Mutating a minibinder against an MmcQ-like protein

A surface that mixes oily side chains with positive charges asks two things of a binder: to cover the nonpolar groups, and to leave the charged ones access to water or a suitable partner. The site considered here, on an MmcQ-like protein from Bacteroidota, posed this problem with aromatic rings, methionines and lysines spread mostly over loops and strands. All structures and outcomes below were computed with a structural model, so they are plausible predictions that no experiment has checked.

The target sequence: MDIELFRDFCLSFPAVTEGLPFGEDTLVFKVEGKMFALINLNKADSFNVKCDPEKAIELREKYDCVKAGYHMNKKHWNTIYFGGINTEFEISLTQKQLKDWIRHSYQLVVSKLPKKIRTELYTELEKMNSES

The starting minibinder, 69 residues long: MSEAERAAADRERRERTLREVEVGLAELRRQGYPQSATAETVYWLFFEDPDEEVDVPAIMREVAEFISQ

Each design was made from the best one so far, called the reference, and compared with it. The starting sequence was the first reference.

The first design combined T41D and F46Q in the binder's second helix, and the modelled interaction became much stronger. T41 had rested against the target's F22 and M35 and hydrogen-bonded to its K30, whereas aspartate formed a salt bridge with that lysine. F46 had lain against target H71 and M72, whereas glutamine hydrogen-bonded to the backbone of H71. Both charge pairing and a partner for the loop backbone plausibly helped, but their shares could not be separated. This design became the reference.

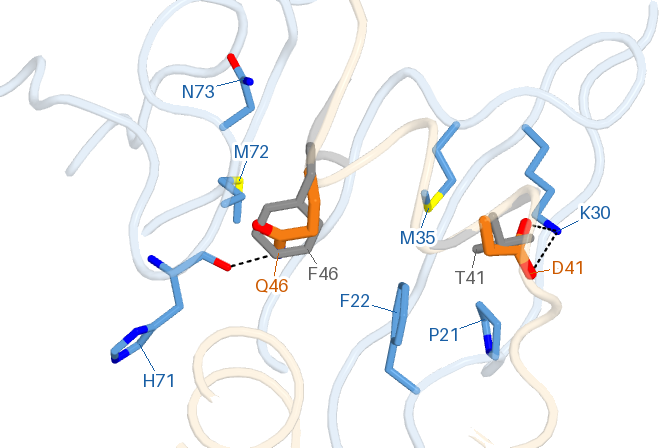
T41D and F46Q near target K30, M35, H71 and M72, with old side chains in gray, new ones in orange and target residues in blue. Only one of the repeated predictions is pictured each time, with dashes for its possible hydrogen bonds; the text goes by what most predictions agree on, which may be fewer bonds.

E62K in the third helix, together with Q69S at the binder's C-terminus, was predicted to be damaging. E62 had packed against target H71 and hydrogen-bonded to it, while lysine hardly reached it. The short serine lost Q69's contact with target Y70 and only grazed D25. Hydrogen bonds from the binder's backbone to target W77 and N73 also disappeared, although binder E48 gained one to N73. Either mutation could have been responsible, and neither was kept.

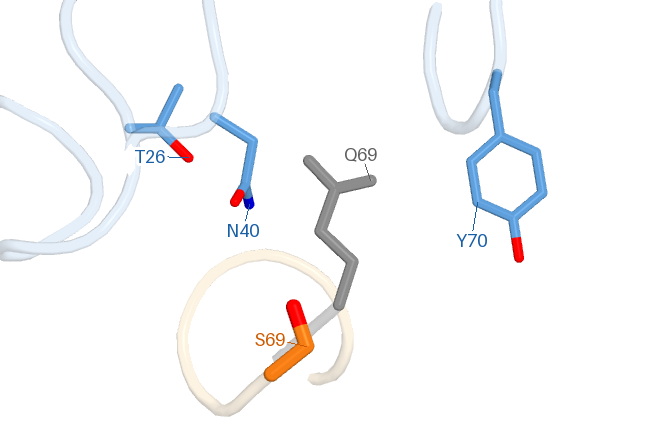
Q69S with target T26, N40 and Y70.

With E62W alone, the modelled interaction got weaker. Tryptophan still lay against target H71 but lacked the glutamate's hydrogen bond, and binder F66 lost its packing on target H71 and M72. The bulky ring may have disturbed its neighbor a helical turn away, a cost that new hydrogen bonds elsewhere apparently did not repay. The reference stood.

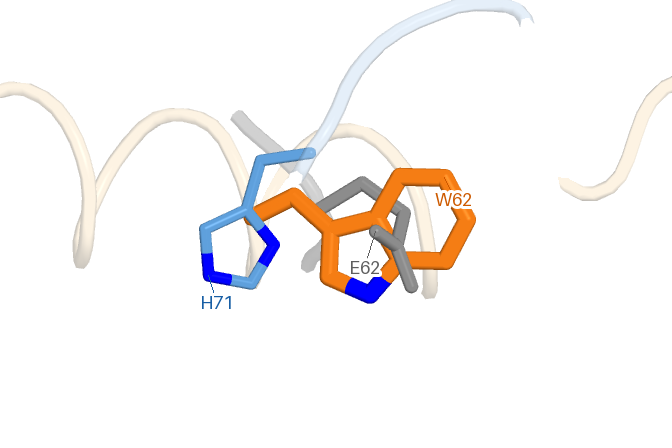
E62W beside target H71.

Pairing Q35K, in the loop before the binder's second helix, with E65D in the third weakened the modelled interaction. Lysine retained the glutamine's contact with target F22 and added G23, while aspartate touched target H71 as glutamate had. These contacts did not explain the decline, and the pair was set aside.

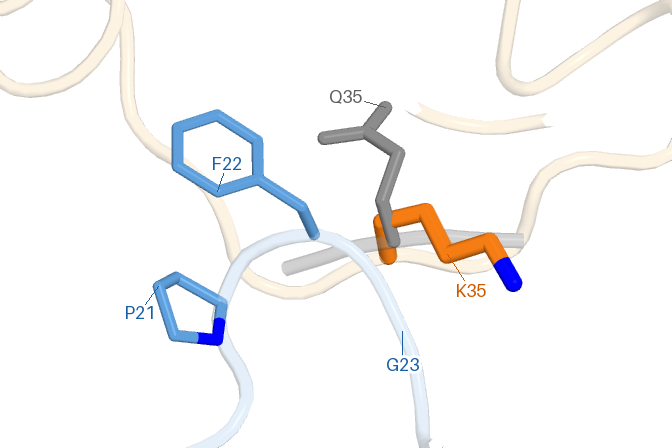
Q35K beside target P21, F22 and G23.

E65D by itself was predicted to be tolerated, with no clear gain or loss. The shorter acid still rested on target H71. Separating a pair in this way is informative: it suggested that Q35K, alone or in combination, had caused the previous decline. The reference kept E65.

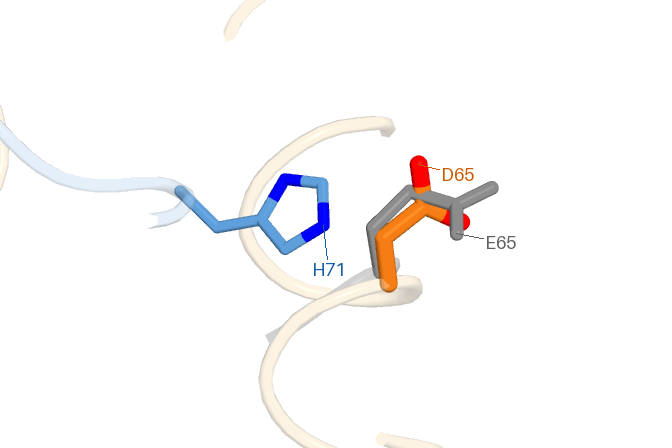
E65D beside target H71.

W44F, in the second helix, left the modelled interaction about the same. Tryptophan had packed against target K34, M35, K50 and V109 and donated a hydrogen bond to the M35 backbone. Phenylalanine, whose ring has no such donor, preserved the packing and also reached target W77. The hydrogen bond therefore seemed dispensable when a ring still filled the space. The mutation was not carried forward.

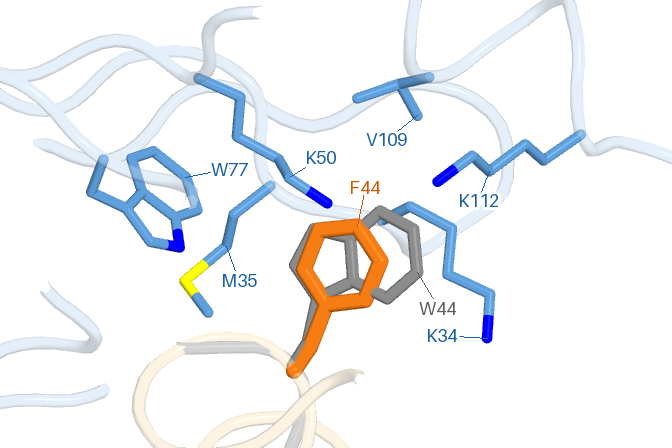
W44F among target K34, M35, K50, W77 and V109.

The next design joined E48G, in the loop after the second helix, with E65R, and was predicted to be neutral. Glycine gave up salt bridges to target K50 and K112 and a hydrogen bond to H76, while arginine maintained the contact with target H71. Salt bridges exposed to water often contribute little net energy, which might explain why these could go, although compensation by the arginine was also possible. The reference was unchanged.

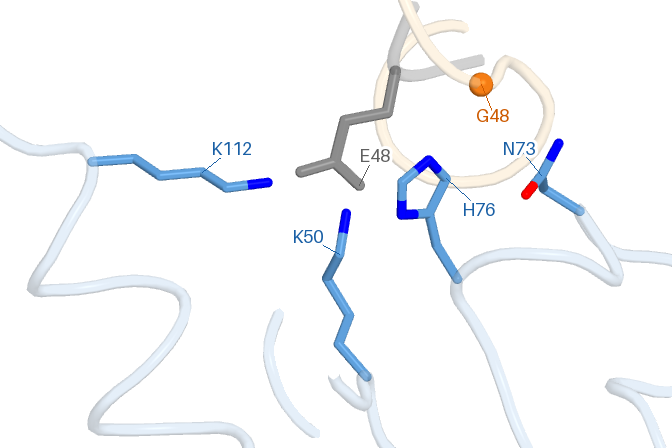
E48G with target K50, N73, H76 and K112.

F47V, in that same binder loop, and E62R together were predicted to be advantageous. Valine, like the phenylalanine before it, only brushed the target near N73, and arginine lost the glutamate's hydrogen bond to target H71, scarcely touching the ring. Other contacts shifted: the backbone of binder L45 traded a hydrogen bond with target W77 for one with N73, and binder E48 left target K50 to settle against N73 and K75. The gain may have come from this reseating, since neither new side chain explained it directly. Both mutations entered the reference.

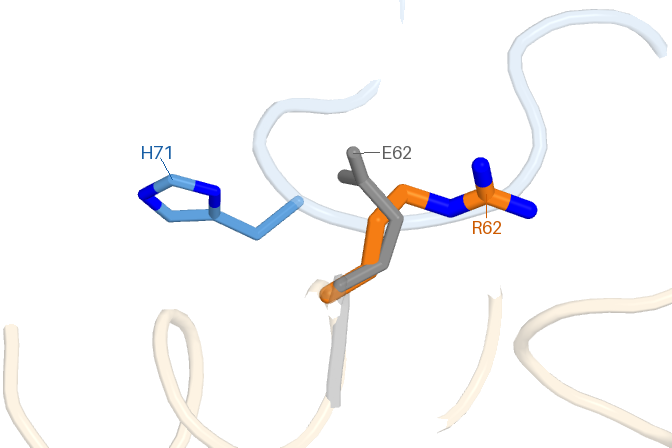
E62R beside target H71.

Q35V made the modelled interaction stronger. Valine itself touched target P21 and F22 only lightly, where glutamine had packed on F22. However, the neighboring binder residue P34 now lay against target G23 and formed a backbone-to-backbone hydrogen bond with it, and binder V63 reached target F22. A beta-branched side chain restricts the backbone, so valine may have favored a loop shape that matched the target's, as the flexible glutamine and lysine perhaps did not. This design became the reference.

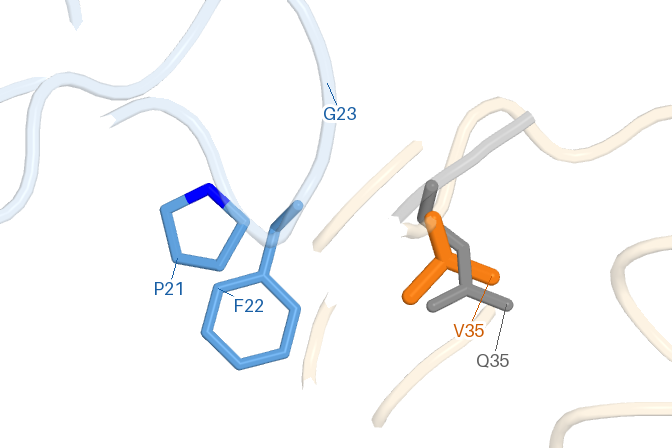
Q35V beside target P21, F22 and G23.

Introducing Q46Y and V47Y together was predicted to be severely damaging. Y46 kept the hydrogen bond to the backbone of target H71 and added packing on H71 and M72, while Y47 remained marginal, as valine had been. Binder L45 lost a hydrogen bond to target N73, and binder E48 moved away from target N73 and K74, back toward K50, H76 and K112. The two rings thus seemed to undo much of the earlier reseating, and the added packing and salt bridges were a poor guide to the outcome. Both were discarded.

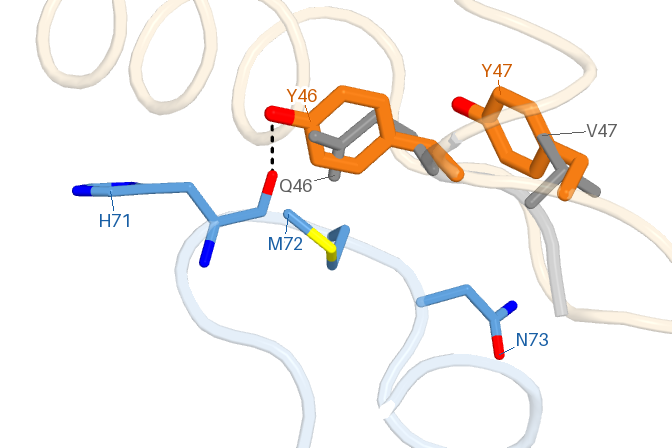
Q46Y and V47Y with target H71, M72 and N73.

E65R on its own made no appreciable difference to the modelled interaction. Arginine lost the hydrogen bond that glutamate made to target H71 in this reference, but still leaned on the ring. With both a shorter acid and a reversed charge tolerated, binder position 65 appeared undemanding. The reference stayed as it was.

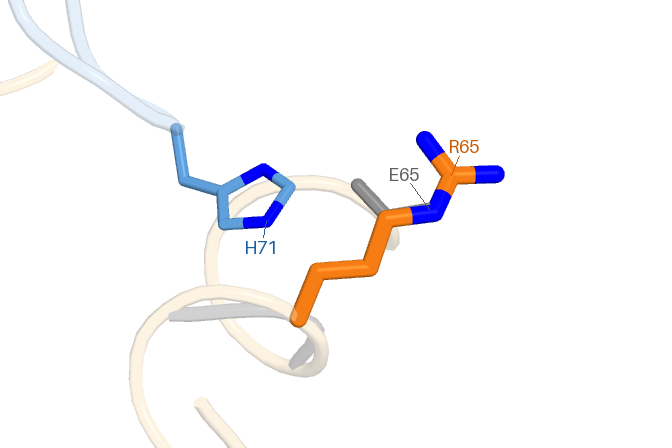
E65R beside target H71.

When W44D was combined with Q46Y, the modelled interaction got weaker. Aspartate replaced the broad packing of tryptophan with a salt bridge to target K50, keeping contact with M35 but losing K34 and V109. Tyrosine again added packing on target H71 and M72, while binder E65 lost its hold on H71. Either the missing ring at 44 or the added ring at 46 could have been costly, and the design was dropped.

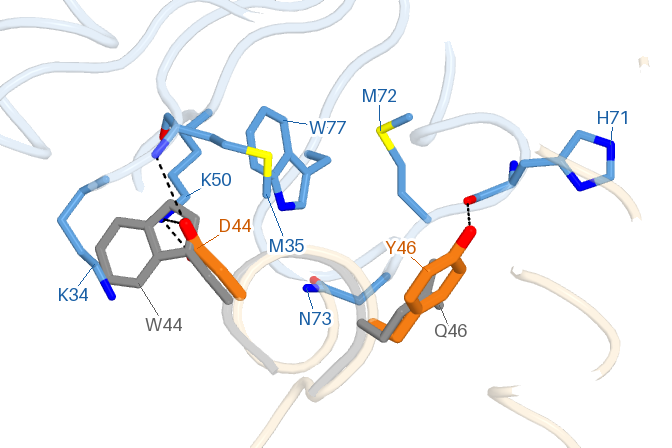
W44D and Q46Y with target K34, M35, K50, H71, M72 and W77.

F66D in the third helix, accompanied by Q69L, was predicted to be tolerated. F66 had spanned target F22, T26, L38, H71 and M72, whereas aspartate touched only H71, to which it hydrogen-bonded. Leucine lost Q69's contact with that histidine and found no lasting partner. New contacts from binder R62 to target H71 and from binder S68 to target D25 may have compensated, though the contacts did not fully explain why so much packing was expendable. With no gain, the reference was retained.

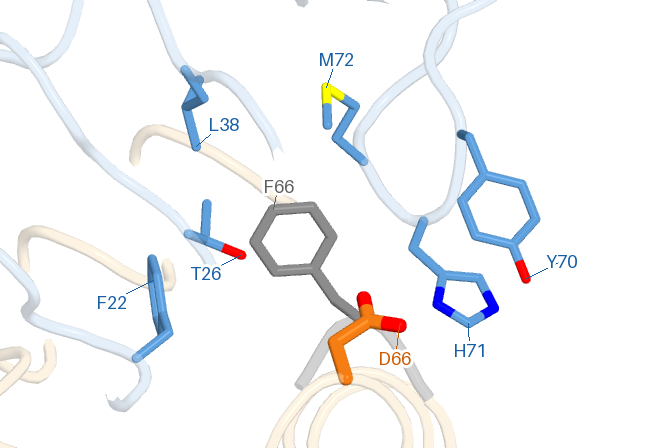
F66D among target F22, T26, L38, H71 and M72.

P34Y with the reversion D41T made the modelled interaction much weaker. Tyrosine still touched target G23 but lacked the proline's backbone hydrogen bond to it. Threonine regained its packing on target F22 and M35, but reduced the salt bridge with K30 to a hydrogen bond. Binder V63 also left target F22. Features associated with separate earlier gains had vanished together, so neither mutation could be blamed alone, and neither was kept.

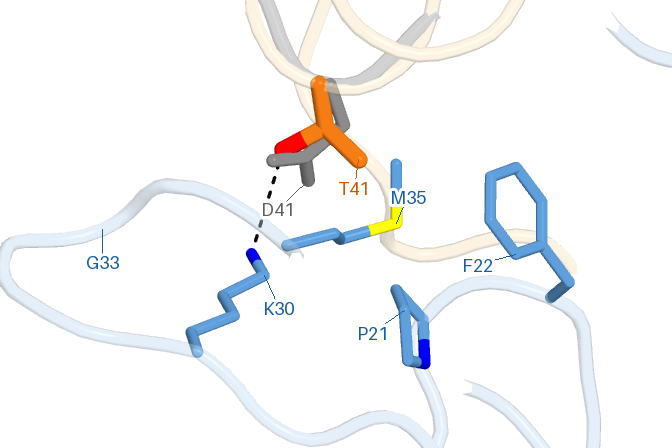
D41T with target F22, K30 and M35.

The single mutation P34R was predicted to be highly damaging. Proline had fitted against target G23, but the arginine variant could not be placed on the target reliably, so its contacts were unknown. One possible reading, consistent with the tyrosine design, was that proline's rigid ring helped hold the binder loop in shape. The reference kept P34.

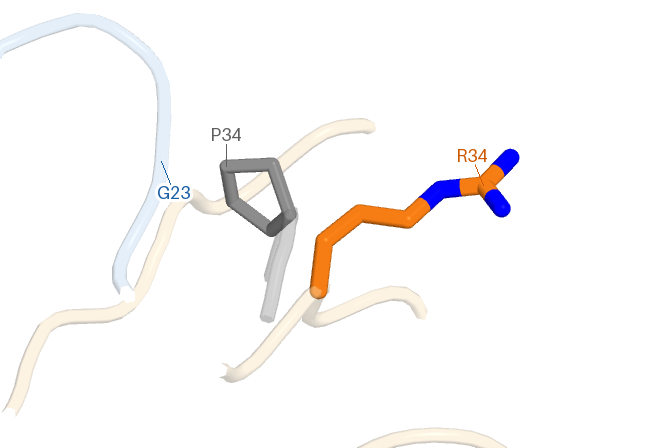
P34R near target G23, with the variant laid onto the pose of the reference.

With W44D and E48G together, the modelled interaction was essentially unchanged. Aspartate stayed against target K34 and M35, hydrogen-bonded to the M35 backbone and paired with K50, although the contact with V109 was lost. Glycine shed the glutamate's contacts with target N73, K74 and K75 but preserved its backbone hydrogen bond to H76. Charge pairing could apparently substitute for the ring at binder position 44, which made Q46Y the likelier cause of the earlier loss with W44D. The reference was not replaced.

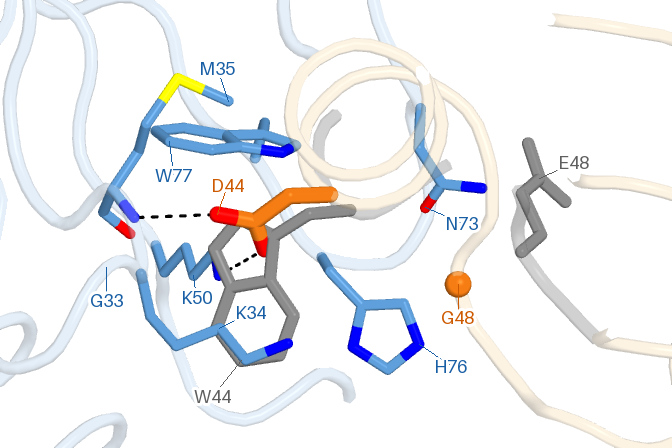
W44D and E48G with target K34, M35, K50, N73, H76 and W77.

The best design overall was therefore the one carrying Q35V, T41D, F46Q, F47V and E62R. Its modelled interaction was much stronger than that of the starting binder, and its interface was predicted with confidence.

Its sequence: MSEAERAAADRERRERTLREVEVGLAELRRQGYPVSATAEDVYWLQVEDPDEEVDVPAIMRRVAEFISQ

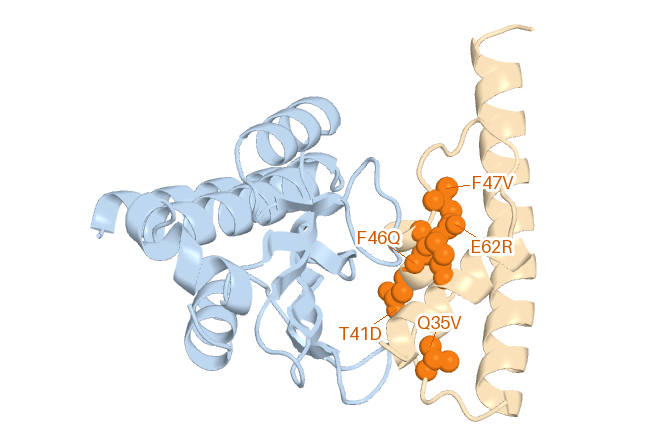
The whole final complex, with the target in pale blue, the binder in pale orange and the side chains that differ from the start as orange spheres.

Taken together, the predictions favored a binder that met the target's loops backbone to backbone and placed polar groups around a nonpolar center. Binder P34, S36 and A37 hydrogen-bonded along target P21 to G23, and the best version of this binder loop had proline at 34 and valine at 35. In the second helix, the favored combination was an acid at 41, facing target K30, and glutamine at 46, facing the backbone of target H71. Binder L45 sat among target F22, M35, M72 and W77, with binder V63 and I67 also covering F22 and binder E40 pairing with target K34, although none of these binder positions was varied. V47 and R62 were favored as a pair despite little direct contact.

The predictions left more freedom at binder position 44, which accepted another aromatic ring or, alongside E48G, an acid near target K50. Binder positions 48, 65 and 66 also accepted very different side chains in the combinations tried. They argued against replacing the binder's P34 and against tryptophan at 62, and, less directly, against lysine at 35, a return to threonine at 41, and tyrosines at 46 and 47, where extra packing came with a weaker modelled interaction.